The target is a helix-turn-helix transcriptional regulator from Alcaligenaceae, or possibly one domain of it: MGDANKLGDSPFSVLTPRERDVMDYVARGKPNKIIAAELGVSQRTVEAHRARIFQKMQVRNAVELAHCVLSQRRFN

The starting binder is a 91-residue miniprotein: SKEELRAELIELLKSSVKSAEDPEVKFIFKQMLDFFASDDDDDDEFTANDLEDMLETFEVDLEQLGAGNEEIIEAIRRFKEIVKKLKEEQQ

Backbone model:
Amino acid sequence: MGDANKLGDSPFSVLTPRERDVMDYVARGKPNKIIAAELGVSQRTVEAHRARIFQKMQVRNAVELAHCVLSQRRFN
Amino acid sequence: SKEELRAELIELLKSSVKSAEDPEVKFIFKQMLDFFASDDDDDDEFTANDLEDMLETFEVDLEQLGAGNEEIIEAIRRFKEIVKKLKEEQQ
């Protein structure tokens, strides 16, 4: 996986910058309360971001998301 | 008042859902409506910062789907104005 591929055709390009921030926390297994505190928003907002990430990435839960993230990051 | 501003935001979202022609844009407005209209027991944590945070995310999505659409741009401008007023009323 080359740097150019990561910049132009990342599978995460469908996510907004904020959604990518949330994705990184979710993939590390952080609970919603911690994510909310770190981003300065409510858990309701974190849940909304998670739902949008799952929809866009076509995964059903955090485990599937983490699998997707780890498989991409491991090669870079 | 805070309640009047939230009602205005919800009405603008309902109008945006109804008037949107692109199904993907309509879906995004429906997601916004569901988020902003939701009654959550965590109200003490929920602030205008949350509205602003989610609005920025929805704006990026809408721009990617309908860049250059005057109707979408105007709706986002109106949403931003309402959220700004809500932040001012929290003070």
């Amino acid at each position: 996986m080359g740097d150019a591929n990561k910049l132009g055709d990342s599978p995460f390009s469908v996510l907004t910058p904020r959604e990518r921030d949330v994705m990184d926390y979710v993939a590390r297994g952080k609970p919603n309360k911690i994510i909310a505190a770190e981003l300065g928003v409510s858990q309701r907002t974190v849940e909304a971001h998670r739902a949008r990430i799952f929809q866009k990435m076509q995964v059903r839960n955090a485990v599937e998301l983490a699998h997707c993230v780890l498989s991409q990051r491991r090669f870079n | 008042s805070k309640e009047e501003l939230r009602a205005e935001l919800i009405e603008l979202l309902k109008s945006s859902v109804k008037s949107a022609e692109d199904p993907e844009v309509k879906f995004i407005f429906k997601q916004m409506l569901d988020f902003f209209a939701s009654d959550d027991d965590d109200d003490d944590e929920f602030t205008a910062n949350d509205l602003e945070d989610m609005l920025e995310t929805f704006e990026v999505d809408l721009e990617q789907l309908g860049a250059g659409n005057e109707e979408i741009i105007e709706a986002i401008r109106r949403f931003k104005e309402i959220v700004k007023k809500l932040k001012e009323e929290q003070q």

The site is largely helical and rich in positive charge. Target T45, A48 and H49 lie at its center, with V41, S42 and R44 on one side, R52, Q55 and K56 on another, and T16, R18 and E19 alongside. The binder meets it with its second and third helices and the loop between them. All structures and binding effects here are computed, not measured, and may be mistaken.

## Variant 1: F46→K, F58→W, D61→G

Computed against the starting design, this triple mutation is strongly negative for binding. Originally, binder F46 rests against target R44, binder F58 against target R52, and binder D61 forms salt bridges with target R52 and K56. The variant cannot be placed reliably on the target. It puts a positive charge where an arginine is waiting, enlarges a ring and removes an acid, and their effects cannot be separated.

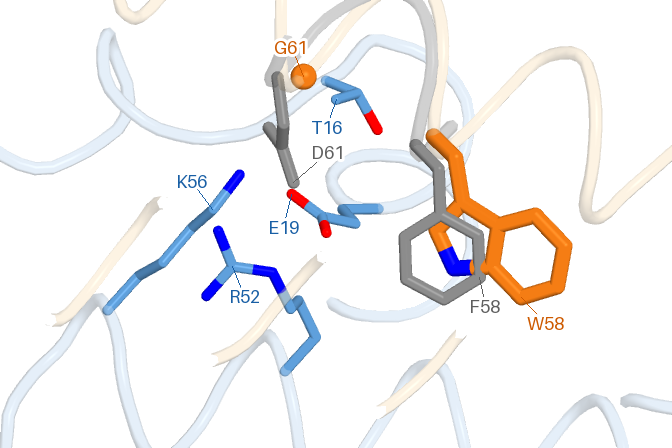
D61→G and F58→W near target T16, E19, R52 and K56, with old side chains gray, new ones orange and target residues blue. In every panel, a dashed line is a polar contact in that particular model; the text goes by what most predictions agree on, which may be fewer bonds.

## Variant 2: T57→S

The expectation is that T57→S strengthens binding. In the binder's third helix, threonine presses against target T16, E19 and H49, whereas serine makes a hydrogen bond to T16. Shedding the methyl group probably lets the hydroxyl find a better position in a tight, polar spot. S57 is carried forward.

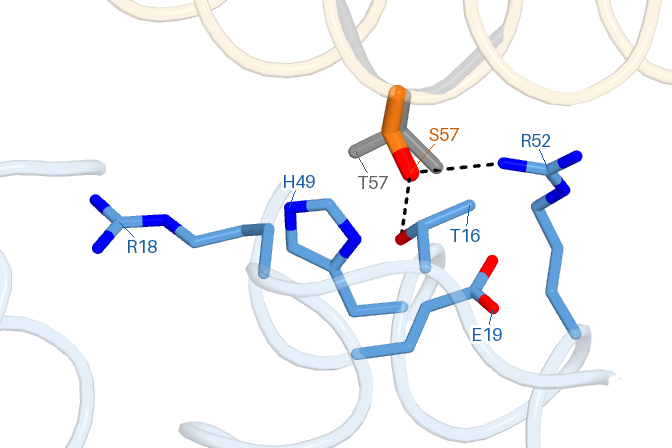
T57→S beside target T16, R18, E19, H49 and R52.

## Variant 3: D50→E

For D50→E, predicted binding is sharply down. Binder D50 lies against target V41 and hydrogen-bonds to target T45 and to both the backbone and side chain of target S42. With glutamate, no dependable binding mode emerges. The charge is unchanged, so the likely problem is reach: an extra methylene would carry the carboxylate past its partners.

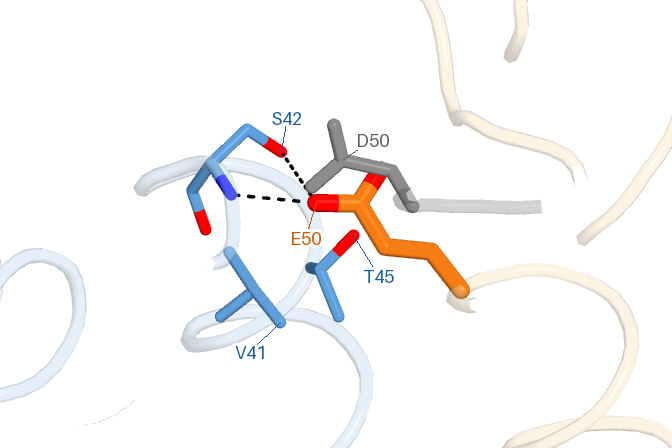
D50→E beside target V41, S42 and T45.

## Variant 4: F58→E

Modelled binding of the F58→E variant shows a large loss relative to the best design so far. The ring's contact with target R52 gives way to a salt bridge, but the new acid also sits near target E19. Binder E24 and I28 now reach R52, while binder M54 loses target T45 and H49. Ion pairs apparently cannot make up for charge repulsion and a loosened center.

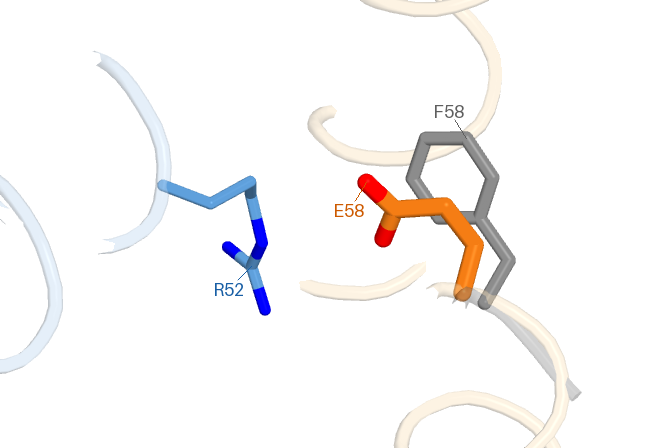
F58→E beside target R52.

## Variant 5: F58→A

Compared with the best design so far, F58→A computes as negative for binding. Alanine is too short to stay in touch with target R52, and binder M54 again loses target H49. New contacts from binder D41 to target R44 and binder D53 to target T45 do not compensate. The phenyl ring seems both to cover the arginine and to support neighboring packing.

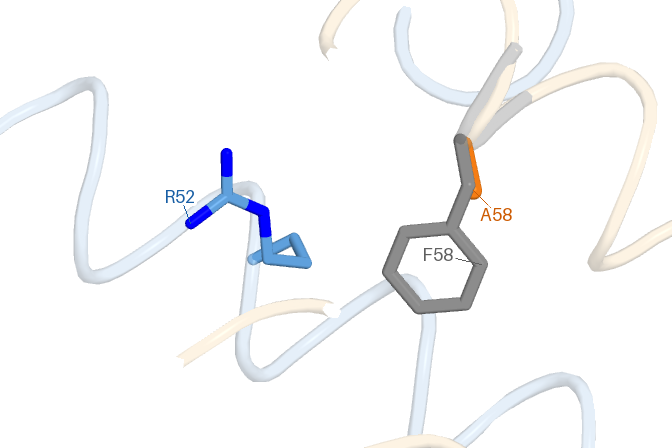
F58→A beside target R52.

## Variant 6: F35→Q, D53→S, F58→N

Together these mutations are expected to weaken binding greatly. Beforehand, binder F35 contacts target R44 and A48, binder F58 covers target R52, and binder D53 pairs with target R18 while hydrogen-bonding to target H49. Afterward the complex has no trustworthy arrangement. Neutral polar groups replace both rings and a charge, and the loss cannot be assigned to any one of them.

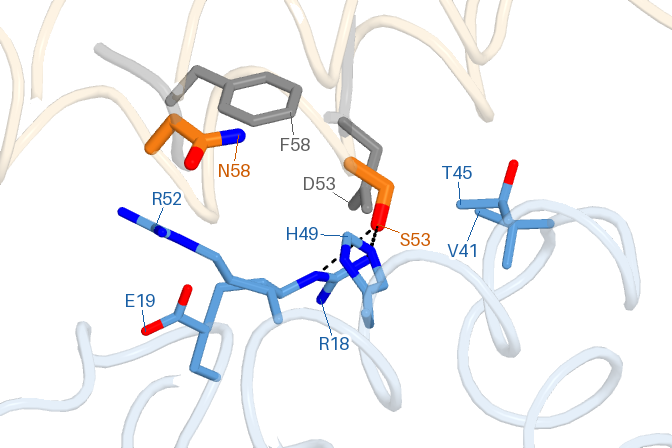
D53→S and F58→N near target R18, E19, V41, T45, H49 and R52.

## Variant 7: F35→L, E45→P, V60→Y

The prediction for this combination is that binding stays flat. Binder L35 preserves the backbone hydrogen bond with target R44 and the contact with target A48. In the binder's loop, E45 grazes target S42 and Q43, and proline instead grazes R44. Binder Y60 keeps valine's contact with target T16 and adds P17. The changes appear tolerated, but none is kept.

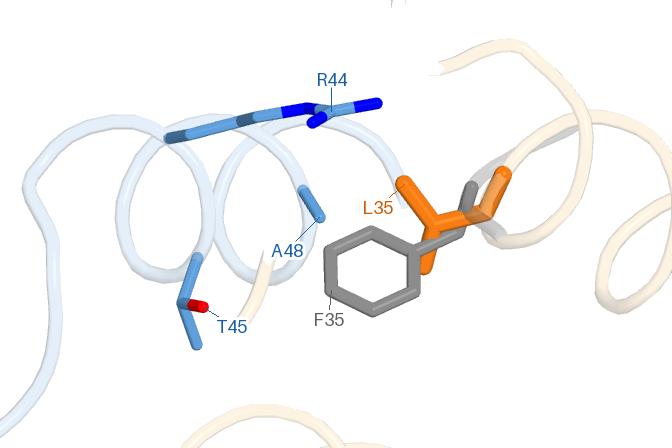
F35→L beside target R44, T45 and A48.

## Variant 8: D42→R

For D42→R, modelled binding is on a par with the best design so far. Neither aspartate nor arginine at this position in the binder's loop holds a lasting contact with the target, which may be why even a charge reversal has so little effect. The mutation is not retained here.

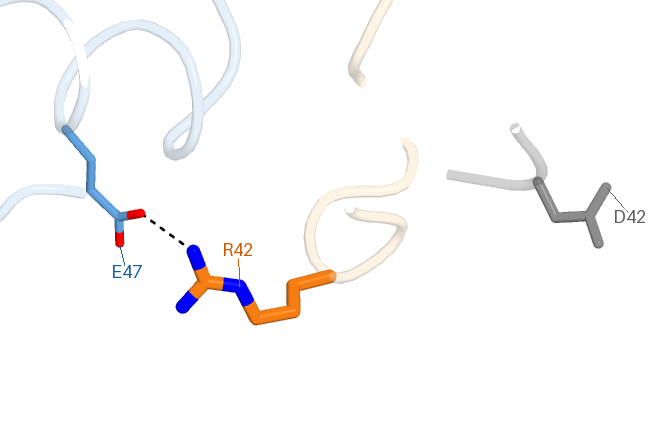
D42→R near target E47, with the old binder laid onto the new pose.

## Variant 9: D61→Y

The computed effect of D61→Y is strongly negative for binding. Binder D61 bridges to target R52 and K56, despite lying near the acidic target E19. The tyrosine variant finds no reliable placement. A bulky neutral ring cannot form those ion pairs, which suggests that they matter more than the repulsion from E19.

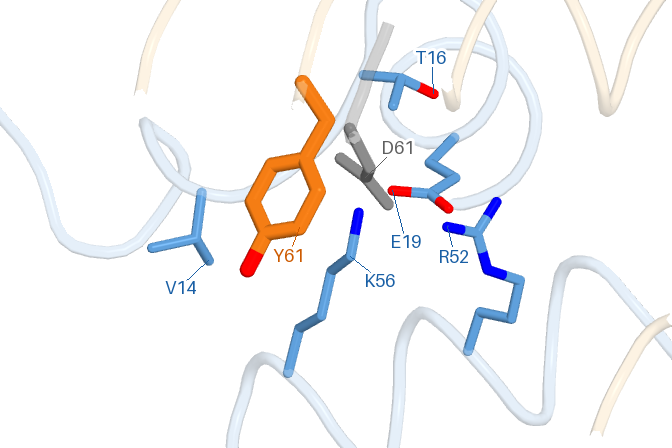
D61→Y near target V14, T16, E19, R52 and K56, with the variant laid onto the earlier design's pose.

## Variant 10: S57→E

S57→E is expected to weaken binding considerably. Glutamate retains serine's hydrogen bond to target T16 and adds contact with target R18 and H49, but brings a negative charge close to target E19. Repulsion and crowding are plausible causes, consistent with serine also outperforming the larger threonine.

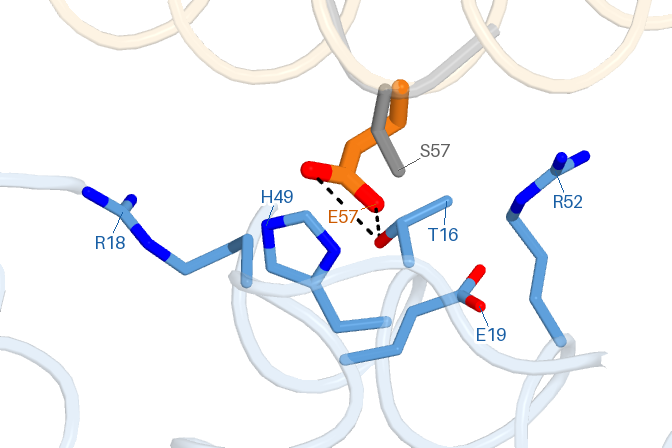
S57→E beside target T16, R18, E19, H49 and R52.

## Variant 11: V60→Y

With V60→Y alone, predicted binding is flat. Binder V60 leans on target T16, and tyrosine extends the contact to target P17, as in variant 7. The position seems to have room for a ring but little to gain from one. Valine stays.

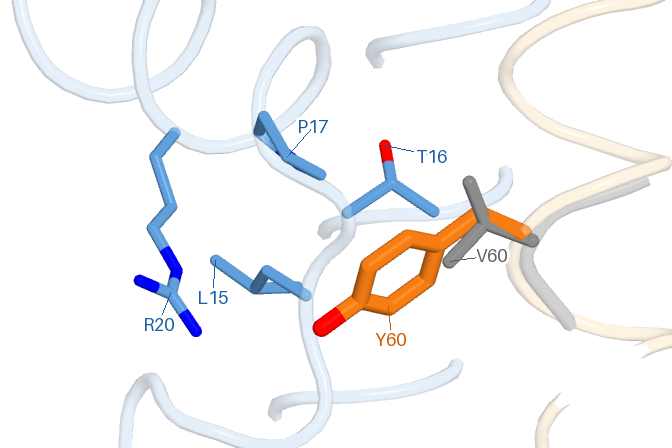
V60→Y beside target L15, T16, P17 and R20.

## Variant 12: D42→R, E45→P, Q64→R

Modelled binding of this variant shows a gain over the best design so far. Binder Q64 has no regular partner, whereas R64 reaches from the third helix to hydrogen-bond with the backbone of target V14. In the loop, binder R42 now lies against target R44 despite their shared charge, binder P45 brushes it, and binder D44 gains a salt bridge and a backbone hydrogen bond with it. Binder F35 loses its own hydrogen bond to R44, and binder D50 leaves target V41.

D42→R was neutral alone and E45→P was part of a neutral set, so R64 is a tempting explanation. It is never tested by itself, however, and the loop mutations may act jointly. All three are carried forward.

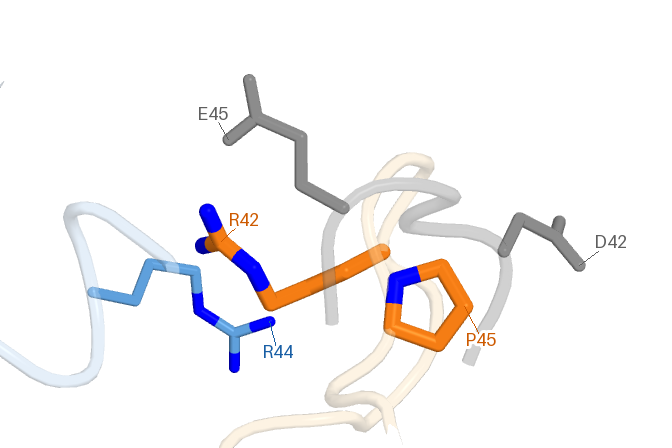
E45→P and D42→R near target R44, with the old binder laid onto the new pose.

## Variant 13: M54→L

Against the best design so far, M54→L computes as positive for binding. Leucine touches the same target residues as methionine: T45, A48 and H49. Nearby, binder F35 regains its backbone bond with target R44 and meets target R52, and binder D50 settles against T45, although binder D44 loses its salt bridge. The branched, less flexible side chain probably fits this central patch more snugly. L54 is kept.

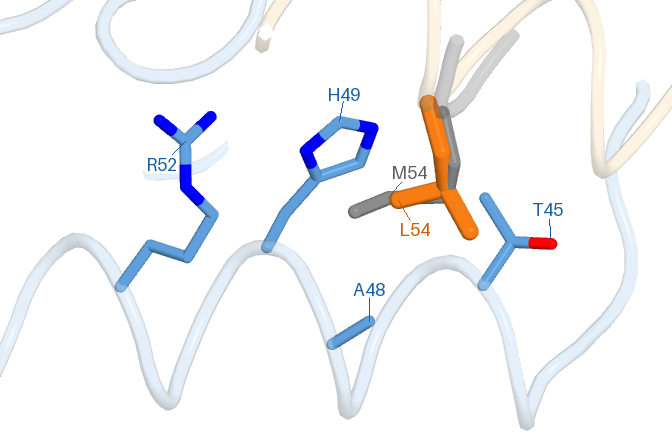
M54→L beside target T45, A48, H49 and R52.

## Variant 14: F58→Y

F58→Y is predicted to weaken binding severely. The ring still lies against target R52, but binder F35 loses that arginine and binder V60 loses target P17. Binder R64 gives up a hydrogen bond to the backbone of target L15 and approaches the positive target K56. The added hydroxyl may not fit without shifting the helix. Like the glutamate and alanine results, this points to a preference for a large, wholly nonpolar group.

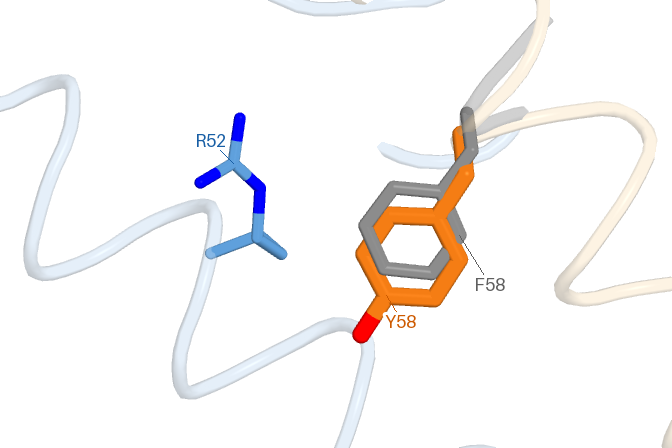
F58→Y beside target R52.

## Variant 15: L54→H

For L54→H, the calculation puts binding down. Histidine hydrogen-bonds to target T45 but gives up leucine's contacts with target A48 and H49. Binder F35 moves from target R52 to R44, and binder S38 and D39 lose their polar links to R44, while binder D40 and D43 gain contacts at the edge. A flat, polar ring evidently fills this patch less well than leucine does.

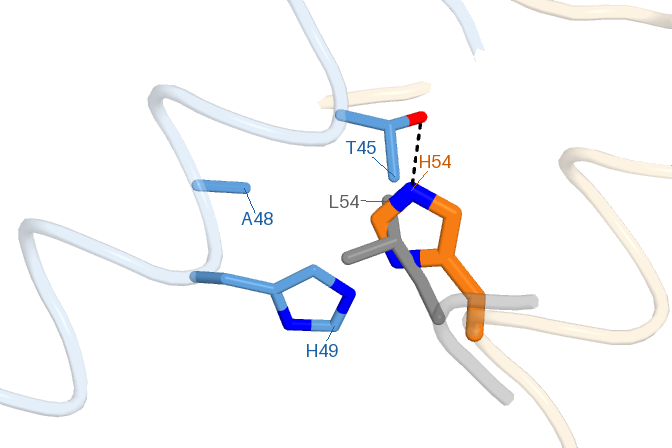
L54→H beside target T45, A48 and H49.

## Variant 16: N49→V, F58→Y, L86→M

Here modelled binding shows a large loss relative to the best design so far. Binder N49 hydrogen-bonds to the backbone of target G40, whereas valine only skims target G40 and V41. Binder Y58 stays on target R52, and binder position 86 is out of contact either way. Binder S38 and D39 again lose their links to target R44. Since F58→Y alone gives a large loss, this result says little about the other mutations.

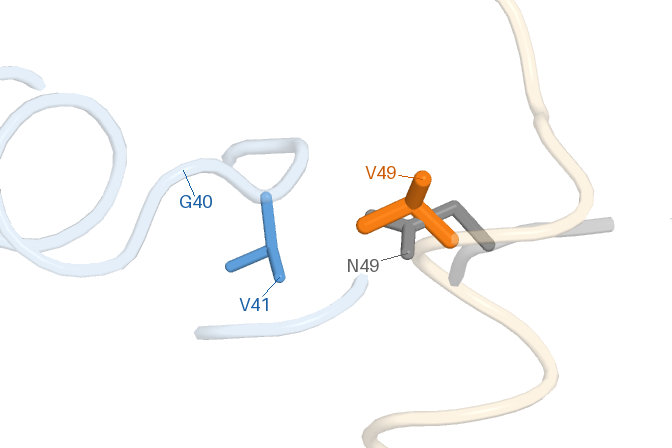
N49→V beside target G40 and V41.

## Variant 17: Q90→N

The computed effect of Q90→N is flat for binding, and Q90 stays. Neither amide, at the end of the binder's fourth helix, engages the target. The backbone hydrogen bond between binder F35 and target R44 disappears without evident cost, suggesting that it is marginal.

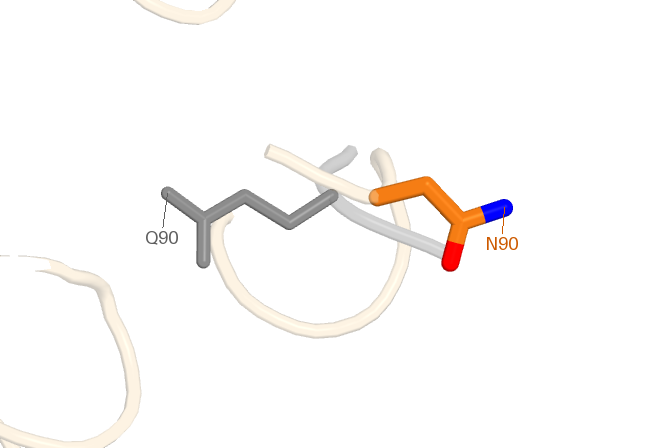
Q90→N, with no target residue close enough to be drawn.

## Variant 18: I28→T, L62→F, L65→F

This combination is expected to weaken binding. Binder I28 only brushes target R52, and threonine makes a hydrogen bond to it. Binder F65 comes into faint contact with R52, and binder position 62 remains clear of the target. These contacts do not explain the loss, though altered packing within the binder might.

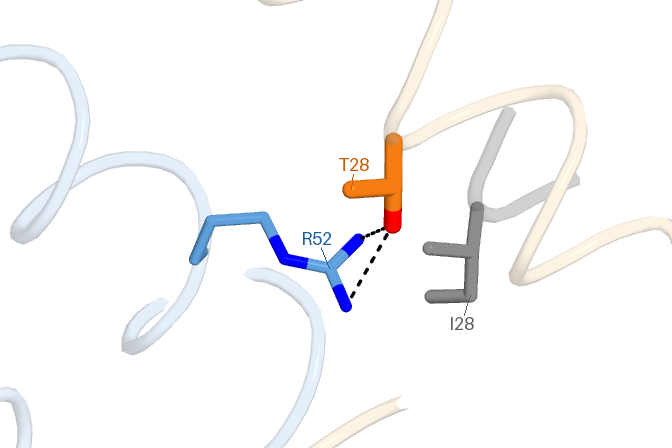
I28→T beside target R52.

## The resulting design

The best design overall is variant 13, which carries D42→R, E45→P, M54→L, T57→S and Q64→R: SKEELRAELIELLKSSVKSAEDPEVKFIFKQMLDFFASDDDRDDPFTANDLEDLLESFEVDLERLGAGNEEIIEAIRRFKEIVKKLKEEQQ

Its interface is modelled with confidence, and it is predicted to bind far better than the starting design.

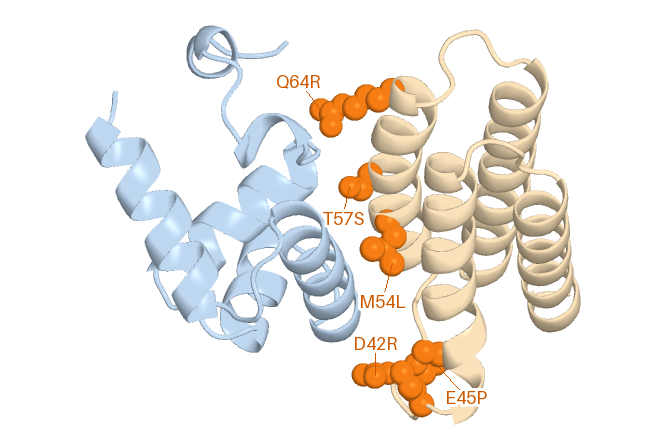
The whole final complex, with the target pale blue, the binder pale orange and side chains that differ from the start as orange spheres.

The predictions favor a third helix with a nonpolar center and precisely placed polar groups around it. At the center, the binder does best with leucine at 54, against target T45, A48 and H49, and phenylalanine at 58, against target R52. Around them it needs a short acid at 50 for target S42 and T45, a small hydroxyl side chain at 57 for target T16, and an acid at 61 for target R52 and K56.

Other contacts belong to the favored design but are not tested in isolation. Binder D53 pairs with target R18, binder R64 reaches the backbone of target S13 to L15, and binder F35, S38, D39 and F46 surround target R44. Binder position 60 accepts either valine or tyrosine.

The predictions argue against lengthening D50, removing the charge at 61, placing a polar ring at 54, shrinking F58 or making it polar, and putting glutamate at 57 or 58, close to target E19. On this surface, a new hydrogen bond or salt bridge is unlikely to pay if it disturbs the central packing.